# A nanobody against RuvC, one substitution at a time

Our target is the crossover junction endodeoxyribonuclease RuvC from a Paracoccaceae bacterium.

Target sequence: MKIIGIDPGLTKTGWGIIEARGQNYTYIDCGVIAPRETDISKKLLTIFTKLTDVIEDFKPETAAVEKTFINKDAANSLKLGYAGAMALLAPSKAGLEVSQYAPNTIKNAVVGLGHATKDQVEYMIRAQLKGFQNKGHDSTDALAIALTHSLLSPQINIQISCN

Starting nanobody, numbered sequentially along the chain: QVQLQESGGGLVQAGGSLRLSCAASGRTFSTAILGWYRQAPGKERELVATIYINGKTLYADSVRGRFTIARDNAKNTVYLQMNSLNPEDTAVYYCNAYAKNRSTGEYELYWGQGTQVTVSS

Here is the predicted structure of the unmutated complex.
């Protein structure tokens, strides 16, 4: 099963594609969307359009998105919410089921330590994804989201019987 | 709440073997990620082995080939078979489970109390 993971951000949105076949997880590709426009509505259009292009190119079967959260910086929380909406909308428009995961869920599923460092997360990504190529923090975080979905989703973990 | 209880620790001579067990009360492990971690004095807790929902296993480099993690979902138990033990394996060993809380629908990380393993030369 092919999975897209999305790490939303107005400045940088990460995406990552993996394939899960039984116990084998394979890196396919990853990248970062960094809109250059100054206008928020044009940034959102760029995020949506480029995520749609990635989904059409790779044809994932399901999507996983990191939940946005409200912190003490209300303006930053709102901007994350805008980017999060695009990360939900693009795969939904393509007819994909979309699952959302909290940041702590990703760390606990991938490392088993709720306070895992970025280095520990990357180590576990490299240990589990065959052919992993590190293209920066945002795309690695997106791969971690996709991996979390493959590790926790009952639909992906169900053994498919062939007749 | 999930409660985890480790057993099987003790004193063993270098080159020996131990089998650790970790039992969960009142829950099935079939939908949980299960792991063994260890903490030596003055060191941070580190991963030893993980077994995922689909049965995939992952081992720390320091134990690969010597340790085996296994789950028995019928008994709600995870095991760590430790062979070719050396003094560097001396630590408190903890099991954990990353499992869904039925009341909240959220995944939560549960820890056991730990069991001491001491390897003498």

None of these binders has been made or tested, so every structure and outcome here is a prediction.

## 1. N to R at position 54

We begin in the binder's CDR2, where N54 hydrogen-bonds to the target's G22, Q23 and Y25. With arginine here, predicted binding worsens sharply. The variant has no reliable pose, but we might infer that a long, charged side chain suits this spot poorly.

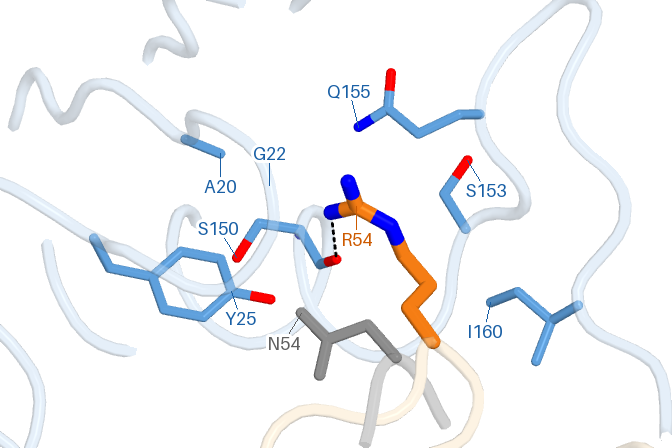
N to R at position 54 near target G22, Y25 and I160, with the old side chain gray, the new one orange and target residues blue. These views use one predicted model apiece and draw its polar contacts as dashes; some don't hold up in repeat predictions, and the text doesn't count them.

## 2. Y to S at position 52

Also in CDR2, Y52 hydrogen-bonds to the target's Q128 and lies against L151. In the serine variant, predicted recognition is far poorer, and the pose is uncertain. Serine keeps a hydroxyl, but presumably lacks the reach and surface of the ring.

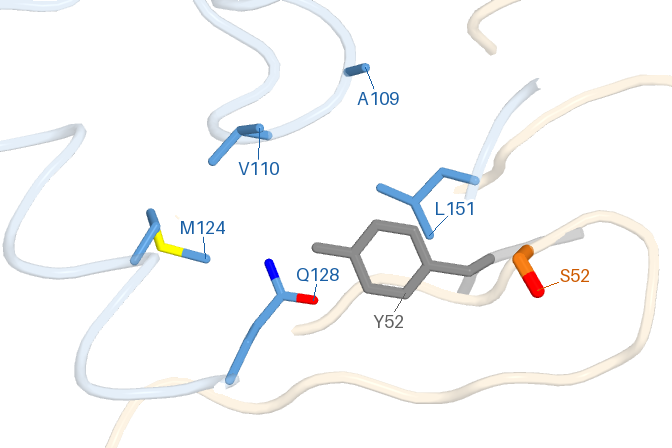
Y to S at position 52, with target M124, Q128 and L151.

## 3. Y to H at position 107

In CDR3, Y107 rests on the target's L152 and hydrogen-bonds to its backbone. With histidine, modelled engagement wanes. No dependable pose emerges, though a smaller, more polar ring may be a poorer partner for leucine.

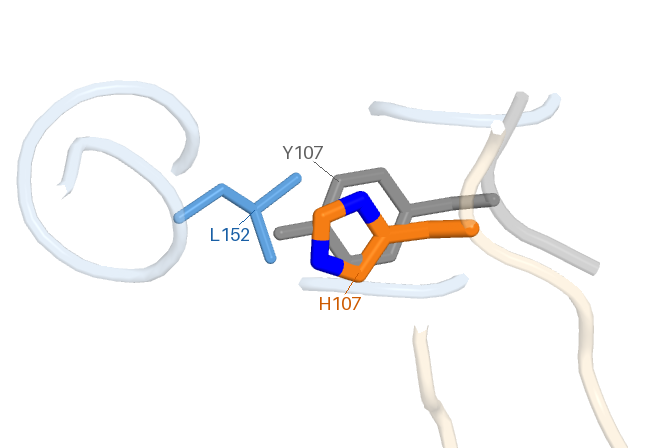
Y to H at position 107, beside target L152.

## 4. Y to K at position 98

Y98, in CDR3, covers the target's helical residues T105, N108, A109 and L152. Predicted binding with lysine worsens greatly. We cannot place this variant with confidence, but a charge is probably costly against nonpolar alanine and leucine.

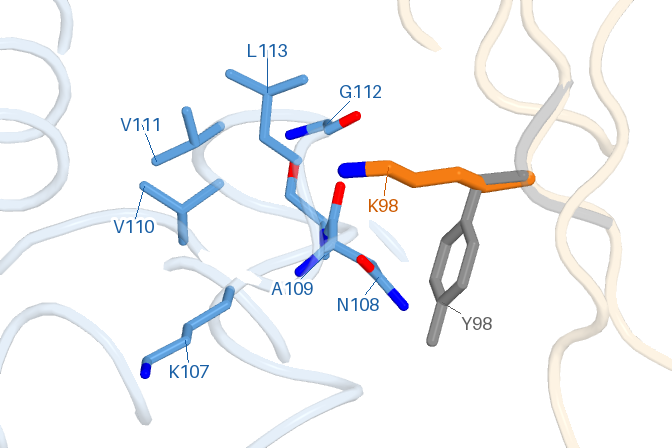
Y to K at position 98, laid onto the earlier design's pose, with target N108, A109 and G112.

## 5. Y to W at position 52

Now tryptophan replaces the tyrosine that meets the target's Q128 and L151. Predicted recognition is poorer, and the pose is again unresolved. The loss is milder than with serine, suggesting that a ring helps, but that tyrosine's particular shape and hydroxyl matter too.

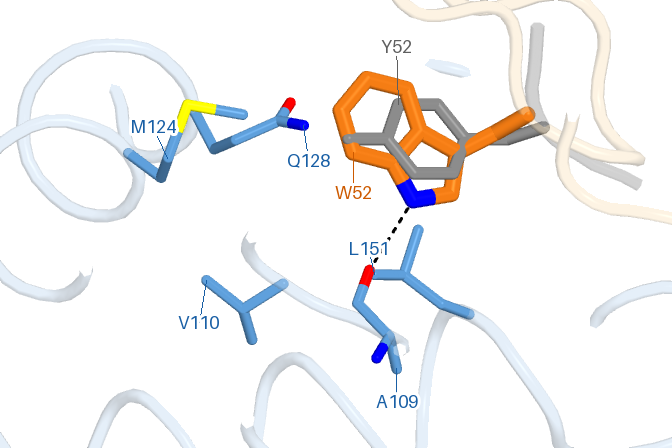
Y to W at position 52, with target M124, Q128 and L151.

## 6. E to G at position 106

E106, in CDR3, makes no lasting contact with the target. With glycine, predicted engagement persists essentially unchanged. Glycine makes none either, so there seems little to gain or lose. The starting design remains our best so far, the incumbent.

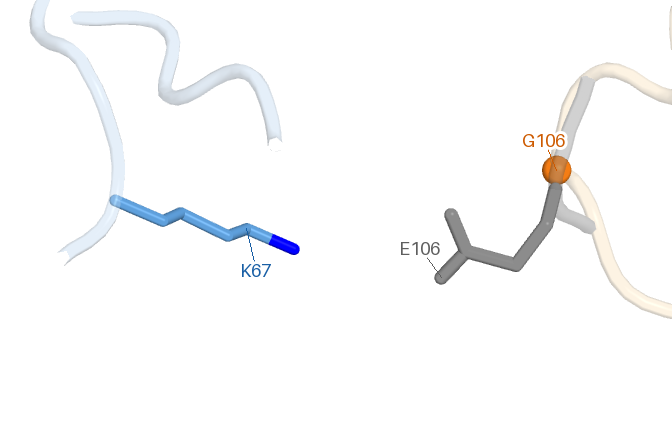
E to G at position 106, with target K67.

## 7. N to S at position 54

We return to the asparagine bonded to the target's G22, Q23 and Y25. Computed binding with serine worsens steeply, and no trustworthy pose remains. Since a longer and a shorter polar residue both do badly, the geometry of asparagine's amide probably matters.

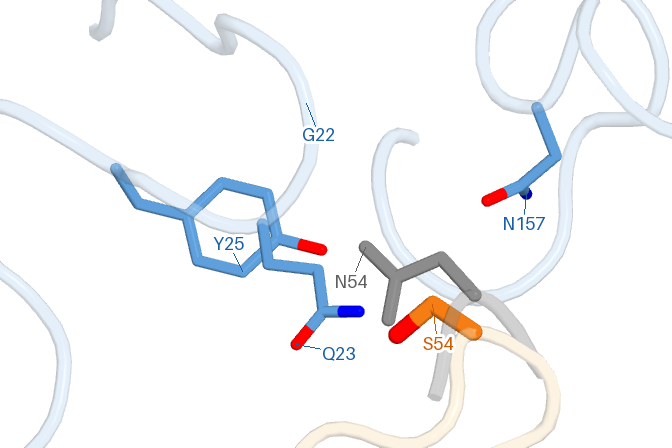
N to S at position 54, with target G22, Q23 and Y25.

## 8. Y to L at position 98

Leucine takes the place of the tyrosine over the target's T105, N108, A109 and L152. Predicted recognition is better, and this variant becomes the incumbent.

Leucine keeps all those neighbors except T105. The binder's Y107 now reaches target T105 and Y101, and its E106 forms a salt bridge with target K67. In exchange, binder Y37 loses its hydrogen bond to the target's V111 backbone, L47 leaves M124, and Y52 no longer leans on Q128. A more compact hydrophobic residue may let CDR3 settle closer.

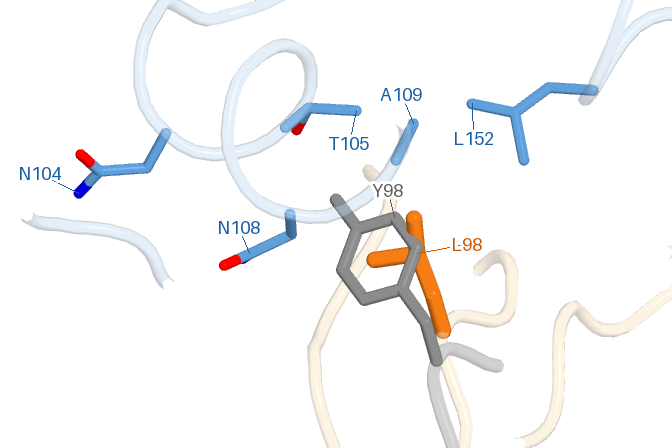
Y to L at position 98, with target T105, N108, A109 and L152.

## 9. L to R at position 98

The binder's new leucine touches target N108, A109 and L152. With arginine, expected engagement wanes, so leucine stays.

Arginine hydrogen-bonds to the target's N108 backbone and touches G112, but abandons A109 and L152. Binder Y37 and L47 recover their contacts, while I33 loses target A109 and Y107 loses Y101. Polar bonding apparently cannot make up for uncovering the nonpolar patch.

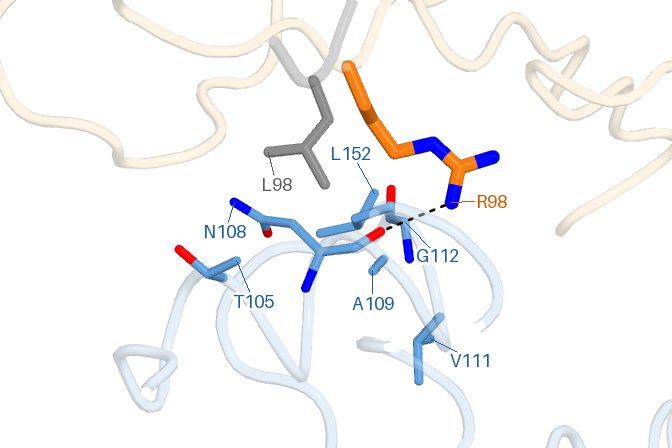
L to R at position 98, with target N108, A109, G112 and L152.

## 10. K to H at position 56

K56, in CDR2, lies along the target's Q23 and Y25. Predicted binding with histidine worsens dramatically. Histidine touches the same residues, so the contacts don't explain the drop; lysine's length or positive charge may be what is missed.

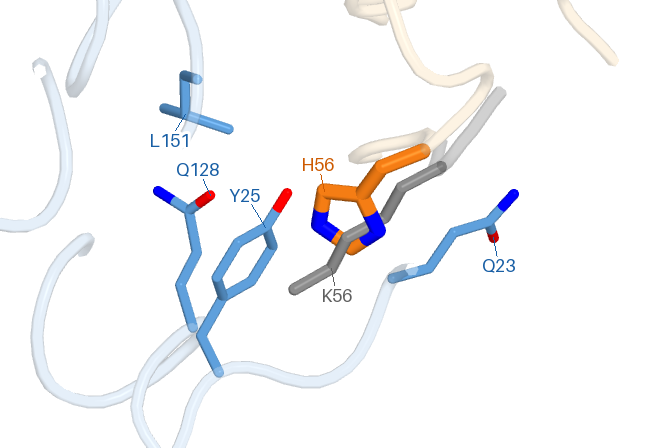
K to H at position 56, with target Q23, Y25 and Q128.

## 11. L to I at position 109

The binder's L109, in CDR3, sits against target N108. In the isoleucine variant, predicted recognition is about the same. The contact survives, so moving the branch seems tolerable in this design. The incumbent keeps its leucine.

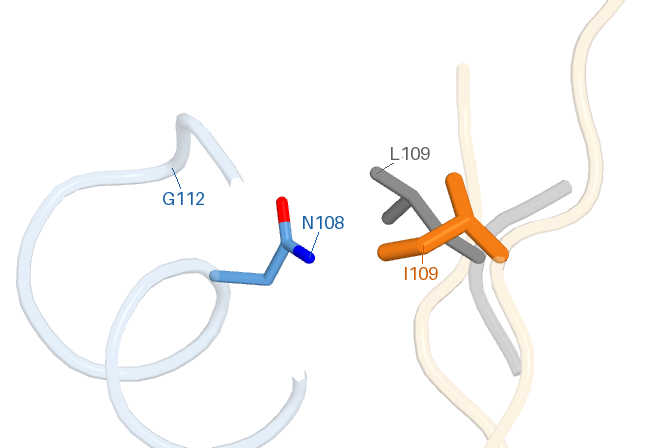
L to I at position 109, with target N108 and G112.

## 12. K to R at position 56

Next, arginine replaces the lysine beside the target's Q23 and Y25. Modelled engagement intensifies, and we carry this substitution forward.

Arginine keeps those contacts and adds a hydrogen bond to target Q128. Its long, positively charged side chain plausibly ties the two regions together. In the framework, Y37 regains its bond to the target's V111 backbone, and W111 meets target L113.

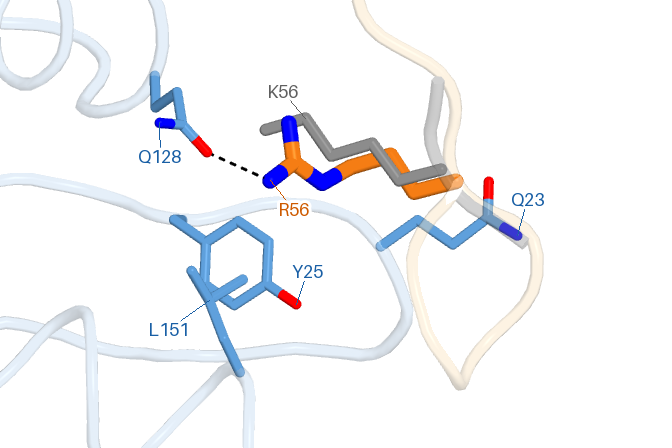
K to R at position 56, with target Q23, Y25 and Q128.

## 13. I to V at position 53

In the incumbent, I53 of CDR2 touches the target's L152. Predicted binding with valine worsens, and we keep isoleucine. Valine meets target N157 instead, so shortening the side chain seems to cost a useful hydrophobic contact.

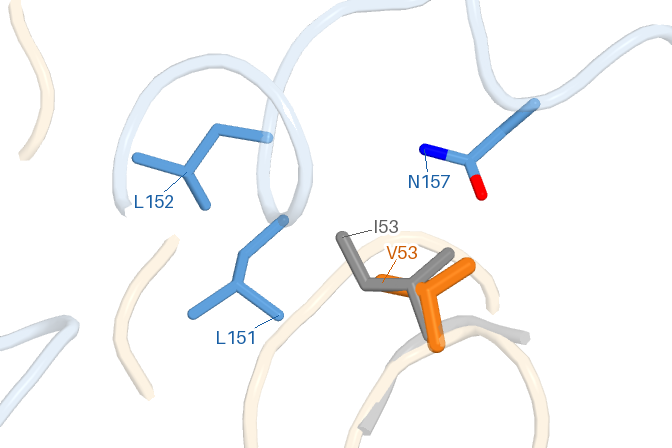
I to V at position 53, with target L151, L152 and N157.

## 14. L to F at position 58

L58, in CDR2, rests on a target helix at M124 and Q128. In the phenylalanine variant, predicted recognition is better, giving us a new incumbent. The ring lies on target M124 and A127. It trades a polar neighbor for a nonpolar one, and methionine typically pairs well with aromatic rings, which may explain the gain.

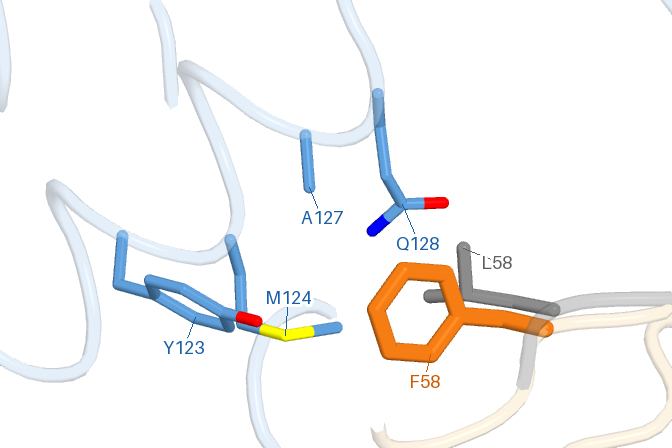
L to F at position 58, with target M124, A127 and Q128.

## 15. L to I at position 109

We revisit the leucine against target N108, now with R56 and F58 in the binder. With isoleucine, predicted engagement wanes sharply, and leucine stays.

The local contact is unchanged. But binder Y37 switches its hydrogen bond from the target's V111 backbone to that of G112, N96 loses its bond to G112, and L47 leaves M124. These shifts may account for the loss, though their cause is unclear. Notice that a substitution tolerated in one design can be costly in a close relative.

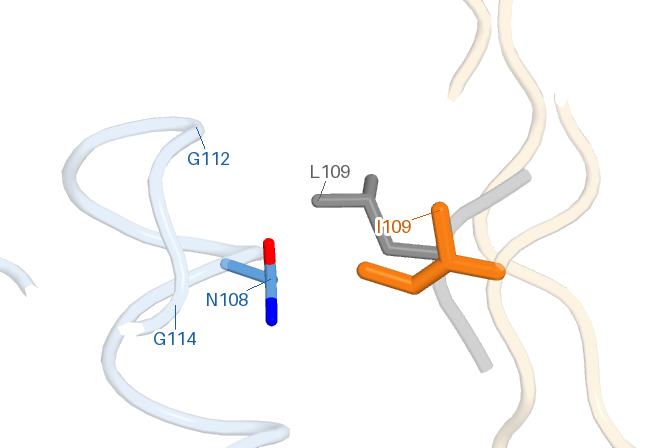
L to I at position 109, with target N108, G112 and G114.

## 16. N to R at position 54

In this incumbent, N54 hydrogen-bonds to the target's G22, Q23 and Y25 and touches I160. Computed binding with arginine worsens greatly, as it did before. This time we have a pose, and all those contacts remain, so they don't explain the result. Fitting in the extra bulk and charge may carry a penalty.

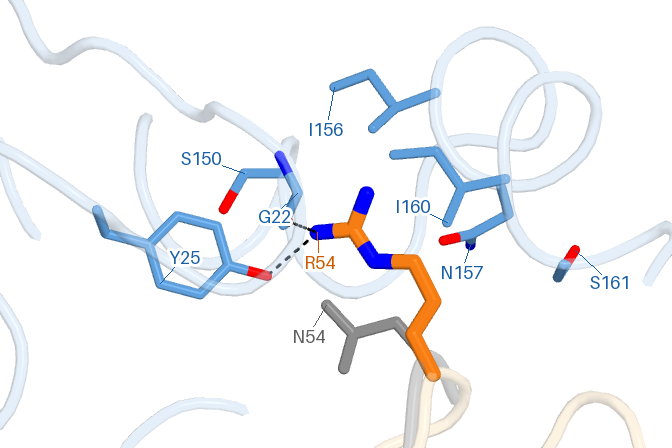
N to R at position 54, with target G22, Y25 and I160.

## 17. L to T at position 98

Threonine now replaces the leucine on the target's N108, A109 and L152. Predicted recognition is far poorer. Threonine only grazes those residues, and is probably too short and polar to cover the patch.

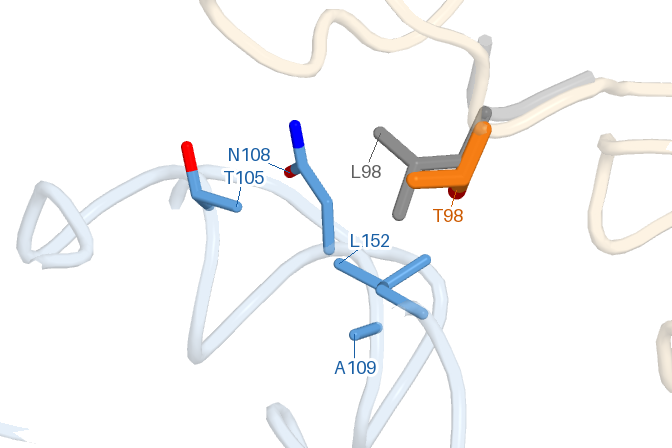
L to T at position 98, with target N108, A109 and L152.

## 18. R to V at position 56

The binder's R56 lies along target Q23 and Y25 and hydrogen-bonds to Q128. With valine, expected engagement wanes steeply.

Valine merely brushes Q23 and Q128. Despite some new contacts elsewhere, binder N54 and Y37 lose their bonds to the target's G22 and V111, and L47 leaves M124. As with histidine, the position seems to miss a long, positive side chain.

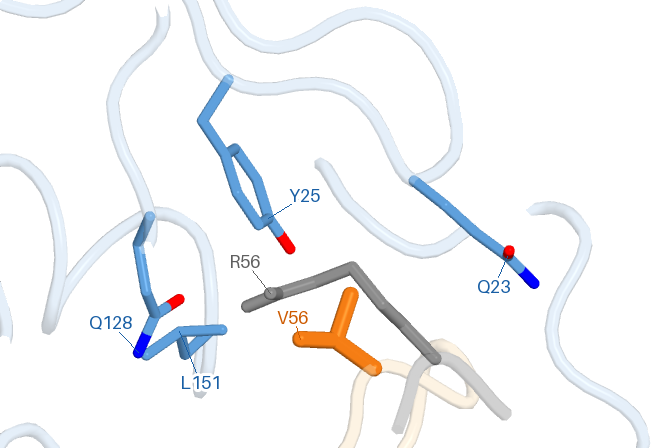
R to V at position 56, with target Q23, Y25 and Q128.

## What this target wants

Our best design is variant 14, which carries Y to L at position 98, K to R at position 56 and L to F at position 58. Its modelled interface is confident, and it is predicted to bind far better than the starting nanobody.

Final sequence: QVQLQESGGGLVQAGGSLRLSCAASGRTFSTAILGWYRQAPGKERELVATIYINGRTFYADSVRGRFTIARDNAKNTVYLQMNSLNPEDTAVYYCNALAKNRSTGEYELYWGQGTQVTVSS

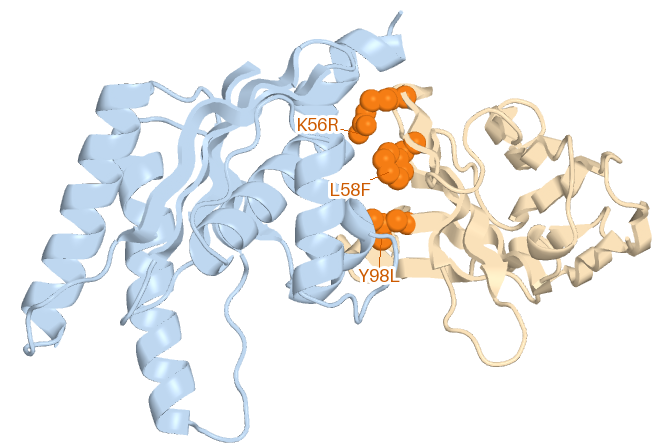
The final complex, with the target pale blue, the binder pale orange and the substituted side chains as orange spheres.

In CDR2, the predictions favor a close match of side chain to site: tyrosine at 52 for the target's Q128 and L151, isoleucine at 53 for L152, and asparagine at 54 for the G22 loop and Y25. They favor arginine at 56, reaching from Y25 to Q128, and phenylalanine at 58, over M124 and A127.

In CDR3, they favor leucine at 98 on the target's A109 and L152, tyrosine at 107 nearby, and leucine at 109 against N108. Binder E106 pairs with target K67, though it was varied only before that bridge appeared. Binder I33, Y37, L47, N96 and W111 also carry the interface, but were never varied.

The predictions argue against charged or small polar residues at 98, shorter residues at 53 and 56, and replacing Y52, N54 or Y107 with the alternatives we tried. Even a swap as mild as leucine to isoleucine deserves a fresh check once the rest of the binder has changed.